# Fitting a nanobody to a cupin pocket and its rim

A pocket that mixes histidines with hydrophobic side chains, and has charged residues around its rim, poses a chemical problem. A binder must cover nonpolar surface while compensating any polar groups that it cuts off from water. Here the site belongs to a bacterial cupin type-2 domain-containing protein, and the binder is a nanobody.

Target sequence: MILKRAYDVTPQKISTDKVRGVRKRVLIGLKDAPNFVMRLFTVEPGGLIDRHSHPWEHEIFVLKGKLTVLKEQGEETVEEGFYIFVEPNEIHGFRNDTDSEVEFLCLIPKEGGE

Starting nanobody: QVQLVESGGGLVQPGGSLRLSCAASGFTVSSSAMTWVRQAPGKGPEWIAVIAGDKAFDLTDSTKGRFTISRDNAKNTLYLQMTSLKPEDTALYYCAKLDGAWDIPSYRGPGTQVTVSS

Predicted starting complex, target first:
């Protein structure tokens, strides 16, 4: 059994060609979980996870702030308390258009890595 | 600088076998999730398999049981063992490093062509 505070996990800053202004905490990773992985994402003001797709789903719950969800066509803003299901192979991305941090919990199956 | 270079493709008869290699530099293959993806002309990419940590997973039914992903940590190389090849397996095959953020393939190689024809 693992009982820990999420914020005690040191975040990993992510900066790539398609991702900026994003920090990741792997709360439950492949070492501990046989089926799926739990991650906490923090998106800074102006942060971006650009549009992409992959053959596994996301299960997402917005914990803090307003998150812009990028779809194949258009975009939609959601807020704290919303949940999001991204289907396998669905084009998706995320952006923080606000002045404060956005946080969301994200679960992926084990084949998505961490 | 991250680089991925695929090799081992070519022309093969139906029912044949090939092993594709993906030589990596600029990072350690065992520290990332790695995948093989194929793309036939005029079609979207098809994700074949992923290896993450000590575990490998098939991502498509069309190659399940015929293709096996593996890696050699000493050579920093990813492999795709292909058997029972079919004409529909004809495609450009490339490896990709999955970024640790949001599972985006941030780096891929130029690919190696596999052509299955009589």
């Amino acid at each position: 059994m693992i009982l820990k505070r999420a914020y005690d996990v040191t975040p990993q800053k992510i900066s790539t060609d398609k991702v900026r202004g994003v920090r990741k905490r792997v709360l439950i990773g492949l070492k501990d979980a046989p089926n799926f992985v739990m991650r906490l994402f923090t998106v800074e003001p102006g942060g971006l996870i650009d549009r992409h797709s992959h053959p596994w789903e996301h299960e997402i719950f917005v914990l803090k702030g307003k998150l812009t969800v990028l779809k194949e066509q258009g975009e939609e803003t959601v807020e704290e308390g919303f949940y999001i299901f991204v289907e396998p192979n669905e084009i998706h991305g995320f952006r923080n258009d606000t002045d404060s941090e956005v946080e969301f919990l994200c679960l992926i199956p084990k084949e998505g890595g961490e | 600088q991250v680089q991925l270079v695929e090799s081992g493709g070519g022309l093969v008869q139906p029912g044949g076998s090939l092993r594709l290699s993906c030589a990596a530099s600029g990072f350690t293959v065992s520290s990332s999730a790695m995948t093989w993806v194929r793309q036939a002309p005029g079609k979207g990419p098809e994700w074949i398999a992923v290896i993450a940590g000590d575990k490998a997973f098939d991502l498509t039914d069309s190659t399940k049981g015929r293709f096996t992903i593996s890696r050699d940590n000493a050579k920093n190389t990813l492999y795709l063992q292909m058997t029972s090849l079919k004409p529909e397996d004809t495609a450009l095959y490339y490896c990709a490093k999955l970024d640790g953020a949001w599972d985006i393939p941030s780096y891929r190689g130029p690919g190696t062509q596999v052509t299955v024809s009589s």

All structures and effects on binding described here are computed, not measured. Numbering is sequential along each chain and follows no antibody scheme. Each variant is built on and compared with the reference, the best design so far, which is initially the starting nanobody.

## CDR2 at the rim, CDR3 in the pocket

V50N/D99M changes a CDR2 valine that rests against target E111 and a CDR3 aspartate that touches target T16. Carrying both changes, the modelled complex appears about as stable as the reference, so neither is kept. N50 hydrogen-bonds to the backbone of target E111, and M99 still meets target T16. Binder G100 loses its backbone hydrogen bond to target K24, and binder A101 leaves target I14, so gains and losses may cancel.

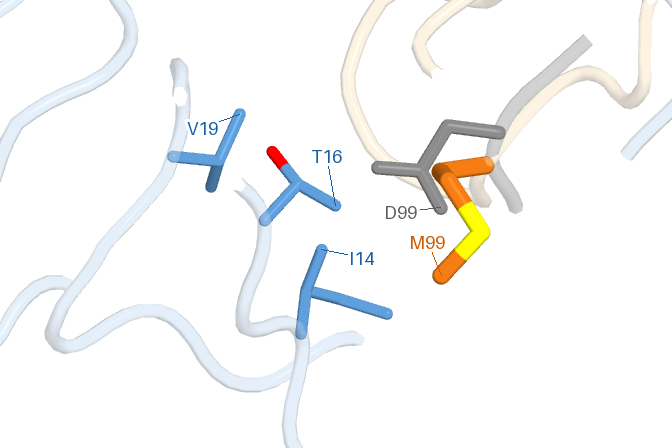
D99M beside target I14, T16 and V19, with the old side chain gray, the new one orange and target residues blue. Each close-up shows one of several predicted models, with close polar atoms joined by dashes; the text follows the consensus of the predictions, so the two can differ.

L59N/W102S replaces a leucine lying on target P55, W56 and E111, along with the tryptophan in the pocket. That tryptophan touches target F41, I49, H58, F94 and F104, among others, and hydrogen-bonds to target H52 and H92. The prediction is that the pair weakens binding. No reliable bound structure emerges. Lost hydrophobic surface is a plausible cause, but the two effects cannot be separated.

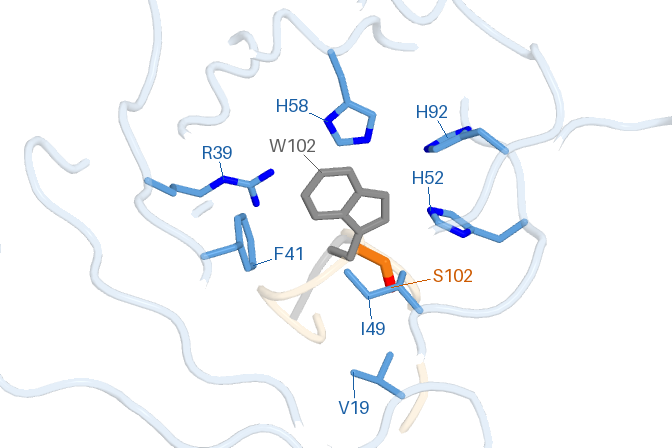
W102S among target F41, I49, H52, H58 and H92.

D103L removes an aspartate that forms a salt bridge with target R39 and both touches and hydrogen-bonds to target W56. The change is expected to make the nanobody bind worse. Its placement becomes uncertain, leaving no contacts to explain the result; leucine's branched shape may fit poorly here.

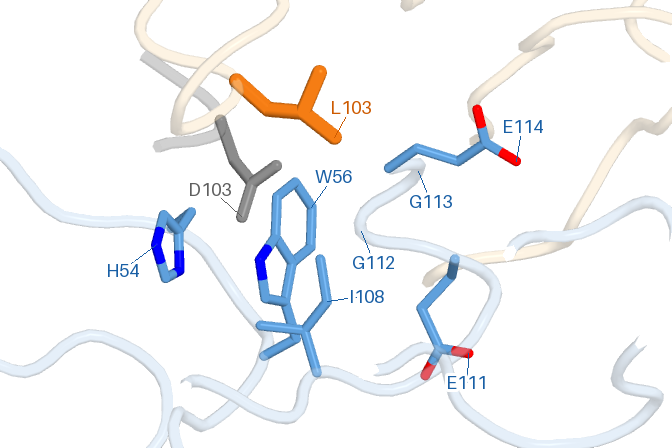
D103L near target H54, W56 and E111 to E114.

D103A trims the same partner of target R39 and W56 to a methyl group. Computed binding comes out about equal to the reference, which stays. A103 still touches target W56, and the backbone of binder A101 now hydrogen-bonds to target R39, while contacts with target K24, V19 and I60 lapse. The salt bridge thus seems dispensable, and lost charge alone is unlikely to explain the leucine result.

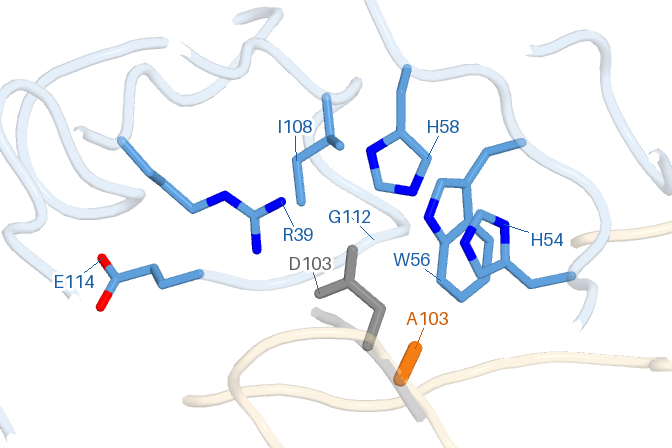
D103A near target R39, H54 and W56.

W102Y puts a smaller ring in place of the tryptophan that reaches target F41, F94 and F104. Predicted association is on par with the reference, and tryptophan is retained. Y102 touches only target I49 and H52, keeping the backbone hydrogen bond to the latter. An aromatic ring against these residues may be enough in this setting.

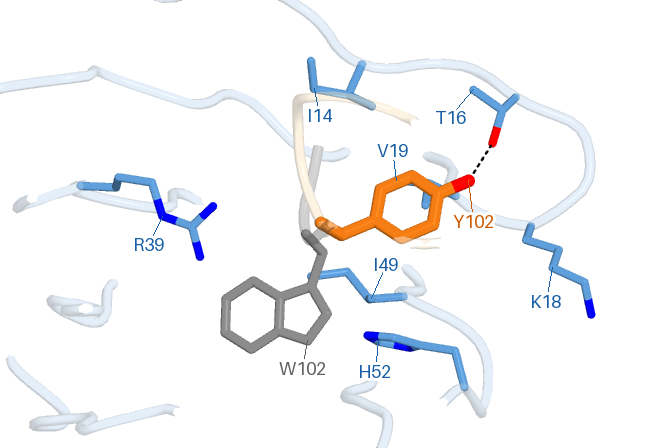
W102Y with target V19, R39, I49 and H52.

## The flanks of the pocket

F57Q removes a CDR2 ring that lies against target K110 and E111. The change is predicted to weaken binding, and it yields no dependable arrangement of the complex. Lysine and glutamate have hydrocarbon stems beneath their charges, which a flat ring probably covers better than an amide does.

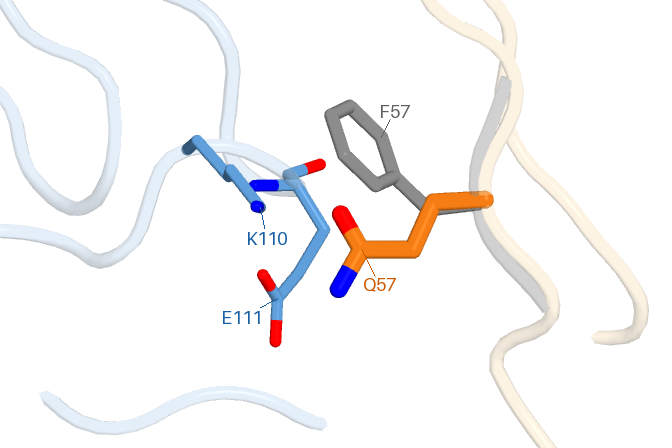
F57Q, laid onto the earlier design's pose, beside target K110 and E111.

I104L moves the branch point of a side chain touching target K18 and H52. With leucine, the modelled complex appears as stable as the reference, and isoleucine stays. L104 keeps only the contact with target H52, suggesting some latitude in hydrophobic shape.

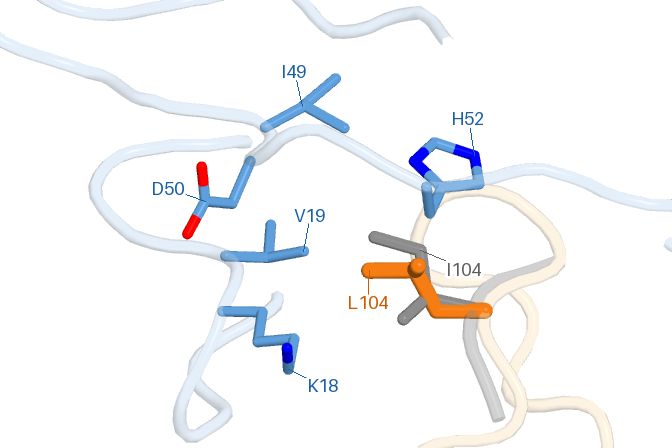
I104L near target K18, I49 and H52.

V50Y sets a large ring where valine meets target E111. The expectation from the model is weaker binding. The variant cannot be placed with confidence. Since the smaller asparagine is tolerated alongside D99M, crowding is a reasonable guess.

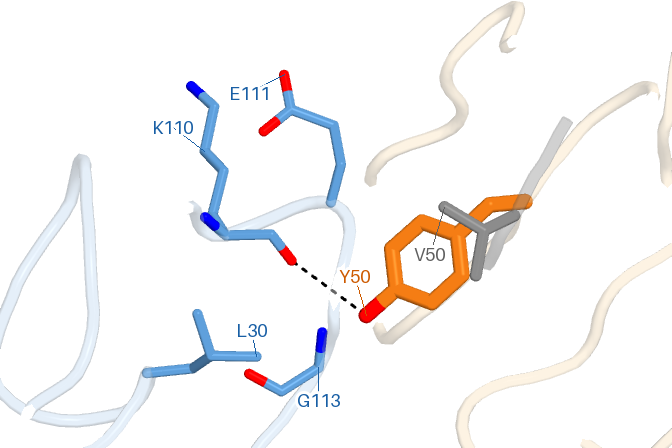
V50Y near target L30, K110, E111 and G113.

## CDR3 along the pocket's mouth

D103Y exchanges the aspartate that engages target R39 and W56 for tyrosine. This is predicted to make the nanobody bind better, and the variant becomes the reference. Y103 lies against target W56, G112 and G113. Binder A101 shifts from target I14 and V19 to target K24 and F41, and its backbone hydrogen-bonds to target R39, while binder G100 loses its bond to target K24. Glycines leave the backbone exposed, which may suit a flat ring with a polar tip.

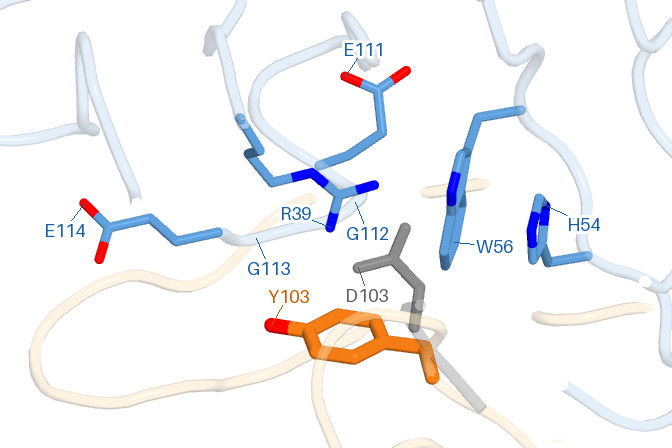
D103Y with target R39, W56, G112 and G113.

D99E lengthens an aspartate that has no persistent target contact in this reference. Predicted binding comes out about equal, so the change is set aside. E99 also finds no lasting partner, which probably explains the indifference.

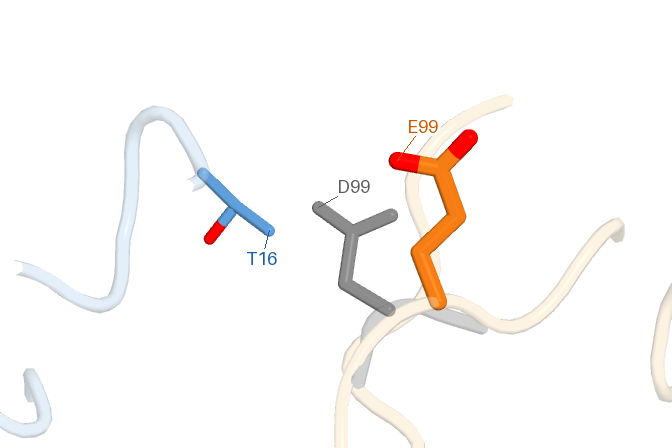
D99E near target T16.

G100P stiffens the loop at a glycine that now lacks a regular partner on the target. Computed association is on par with the reference, and glycine remains. P100 restores the backbone hydrogen bond to target K24, while binder A101 trades target K24 and F41 for target I14. It looks like an even exchange.

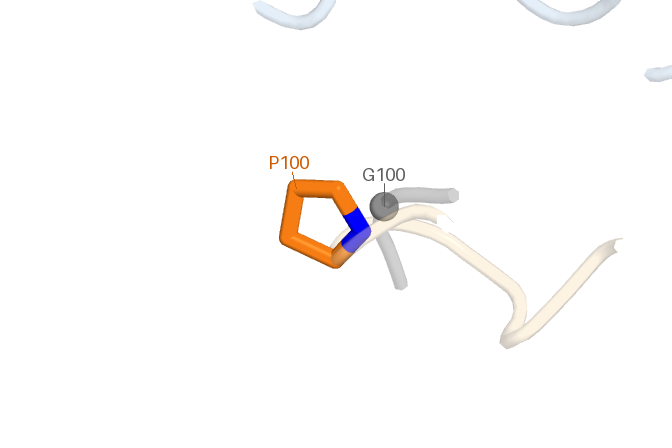
G100P, with no target residue close enough to be drawn.

## The rim on either side

F57Y/S106L adds a hydroxyl to the ring on target K110 and E111 and replaces a CDR3 serine that makes no sustained contact. The pair is predicted to strengthen binding greatly, and both changes enter the reference. Y57 keeps the same partners, while L106 reaches target K18. Binder W102 gains target V19, and binder A101 moves from target K24 to I14. Covering the lysine's stem may help, but neither change is tested alone.

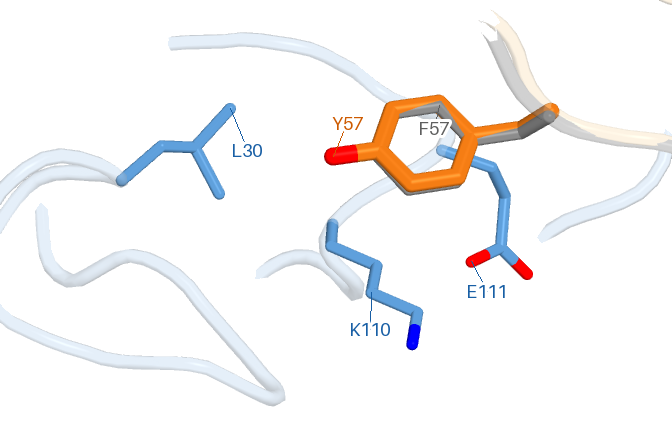
F57Y beside target L30, K110 and E111.

I104E puts a charge where isoleucine touches target K18 and H52. Carrying it, the modelled complex appears far less stable than the reference and has no well-defined geometry. Although a lysine is nearby, the position seems to need nonpolar packing, consistent with its tolerance of leucine.

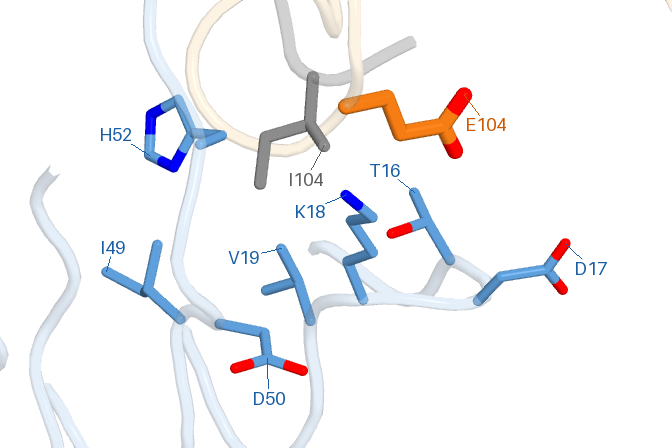
I104E among target D17, K18, D50 and H52.

L59V shortens the leucine that spans target P55, W56 and E111. The prediction is that this weakens binding sharply. V59 retains target P55 and W56 but no longer reaches E111, suggesting that length matters as well as hydrophobicity.

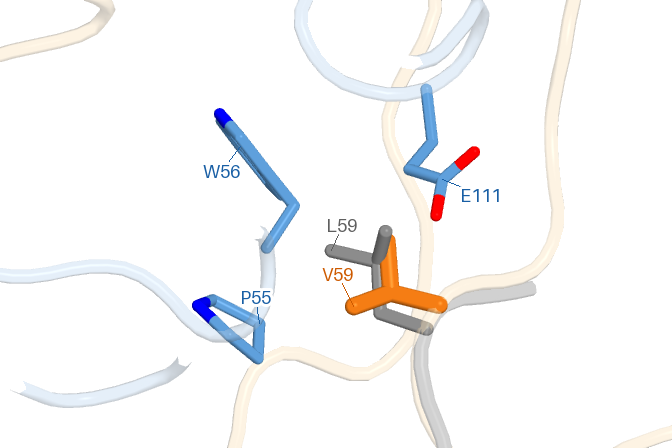
L59V with target P55, W56 and E111.

Y57Q/W102Y alters both the ring on target K110 and E111 and the tryptophan filling the pocket. Together the changes are expected to make the nanobody bind far worse, and no trustworthy contacts are available. The earlier single changes cast more suspicion on glutamine, but they come from a different reference.

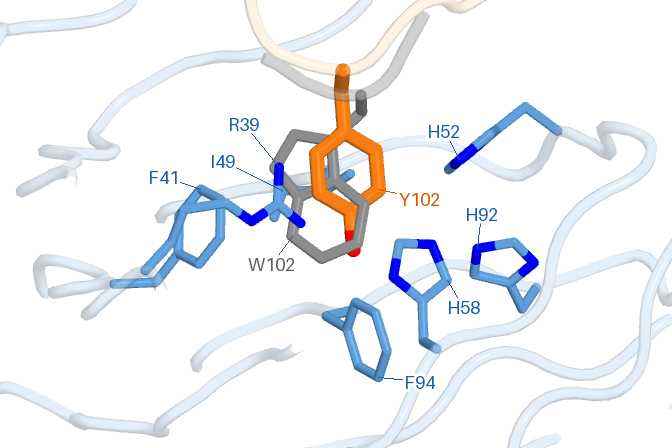
W102Y among target F41, I49, H52, H58 and F94.

Y57E/I104N places polar side chains where tyrosine covers target K110 and E111 and isoleucine meets target K18 and H52. Predicted association is strongly disfavored relative to the reference. The model settles on no clear binding mode. Both changes plausibly sacrifice nonpolar packing, though their shares are unknown.

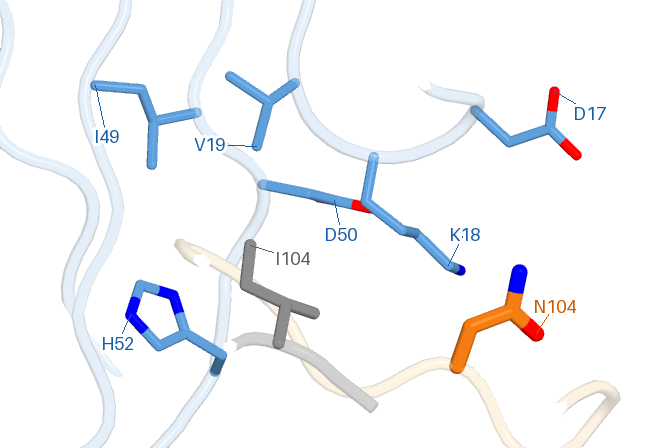
I104N, laid onto the earlier design's pose, near target K18, D50 and H52.

## Polar groups on CDR3

Y103F removes only the hydroxyl from the ring against target W56, G112 and G113. Computed binding comes out far weaker than for the reference. F103 keeps the same partners, while binder W102 loses target V19. These contacts do not readily explain so large an effect; the hydroxyl may suit the polar backbone nearby or help seat the loop.

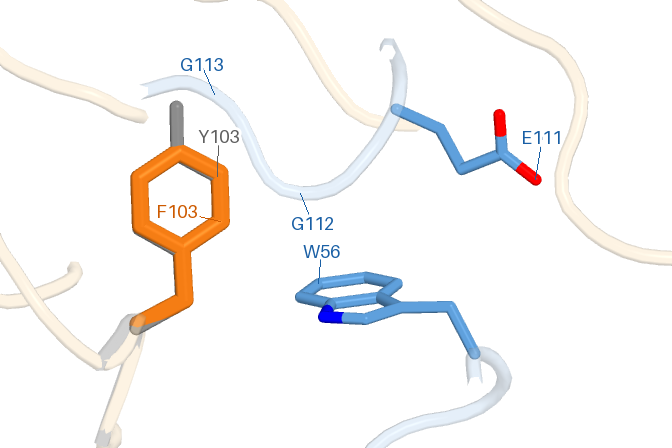
Y103F beside target W56, E111, G112 and G113.

D99E now acts on a reference in which the aspartate only grazes target I14, T16 and V19. Here it is predicted to strengthen binding, and it is kept. E99 rests against target V19, probably helped by its extra methylene. The same change is neutral before F57Y/S106L, so its value seems to depend on how the surrounding loop sits.

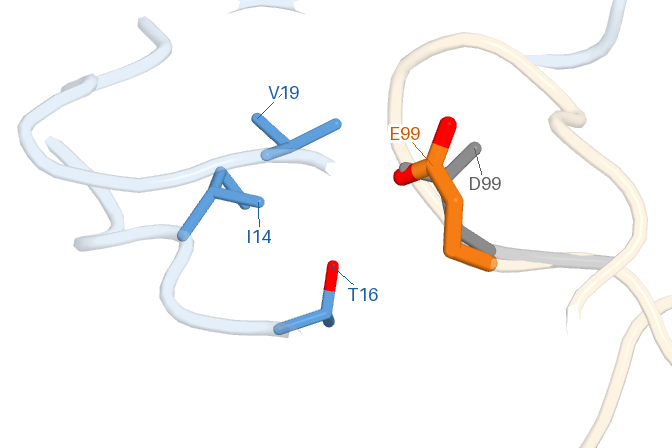
D99E with target I14, T16 and V19.

## The interface as a whole

The best design carries F57Y/D99E/D103Y/S106L. It is predicted to bind far better than the starting nanobody, and its interface is modelled with confidence.

Final nanobody: QVQLVESGGGLVQPGGSLRLSCAASGFTVSSSAMTWVRQAPGKGPEWIAVIAGDKAYDLTDSTKGRFTISRDNAKNTLYLQMTSLKPEDTALYYCAKLEGAWYIPLYRGPGTQVTVSS

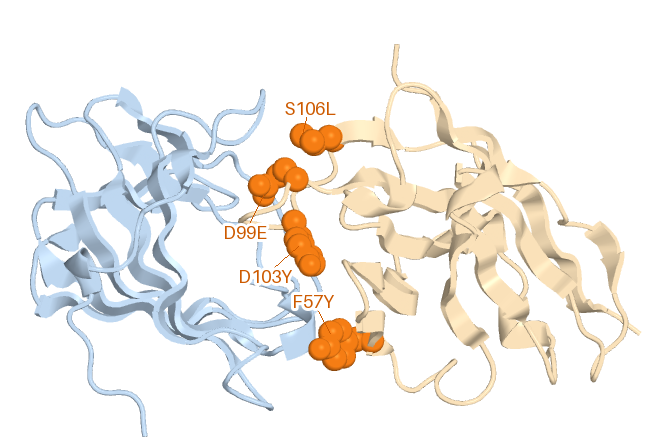
The final complex, with the target pale blue, the binder pale orange and side chains that differ from the start as orange spheres.

The predictions favor an aromatic residue in the pocket, supported by broad packing around the rim. Binder W102 fills the pocket, although tyrosine is tolerated there in the starting design. Binder position 103 does best with tyrosine against target W56, G112 and G113, and position 57 favors an aromatic ring over target K110 and E111. Binder L59 reaches from target P55 to E111, while framework W47, never varied, covers target H54, P55 and W56. Near target K18, the favored binder has an aliphatic residue at 104 and leucine at 106, the latter tested only together with Y57. In that setting, glutamate is preferred to aspartate at binder position 99.

On the binder, the predictions argue against a bulky ring at 50, a shorter side chain at 59, loss of the ring at 57, leucine or phenylalanine at 103, and an acid at 104. Despite the rim's charges, they mostly favor side chains shaped to lie against it.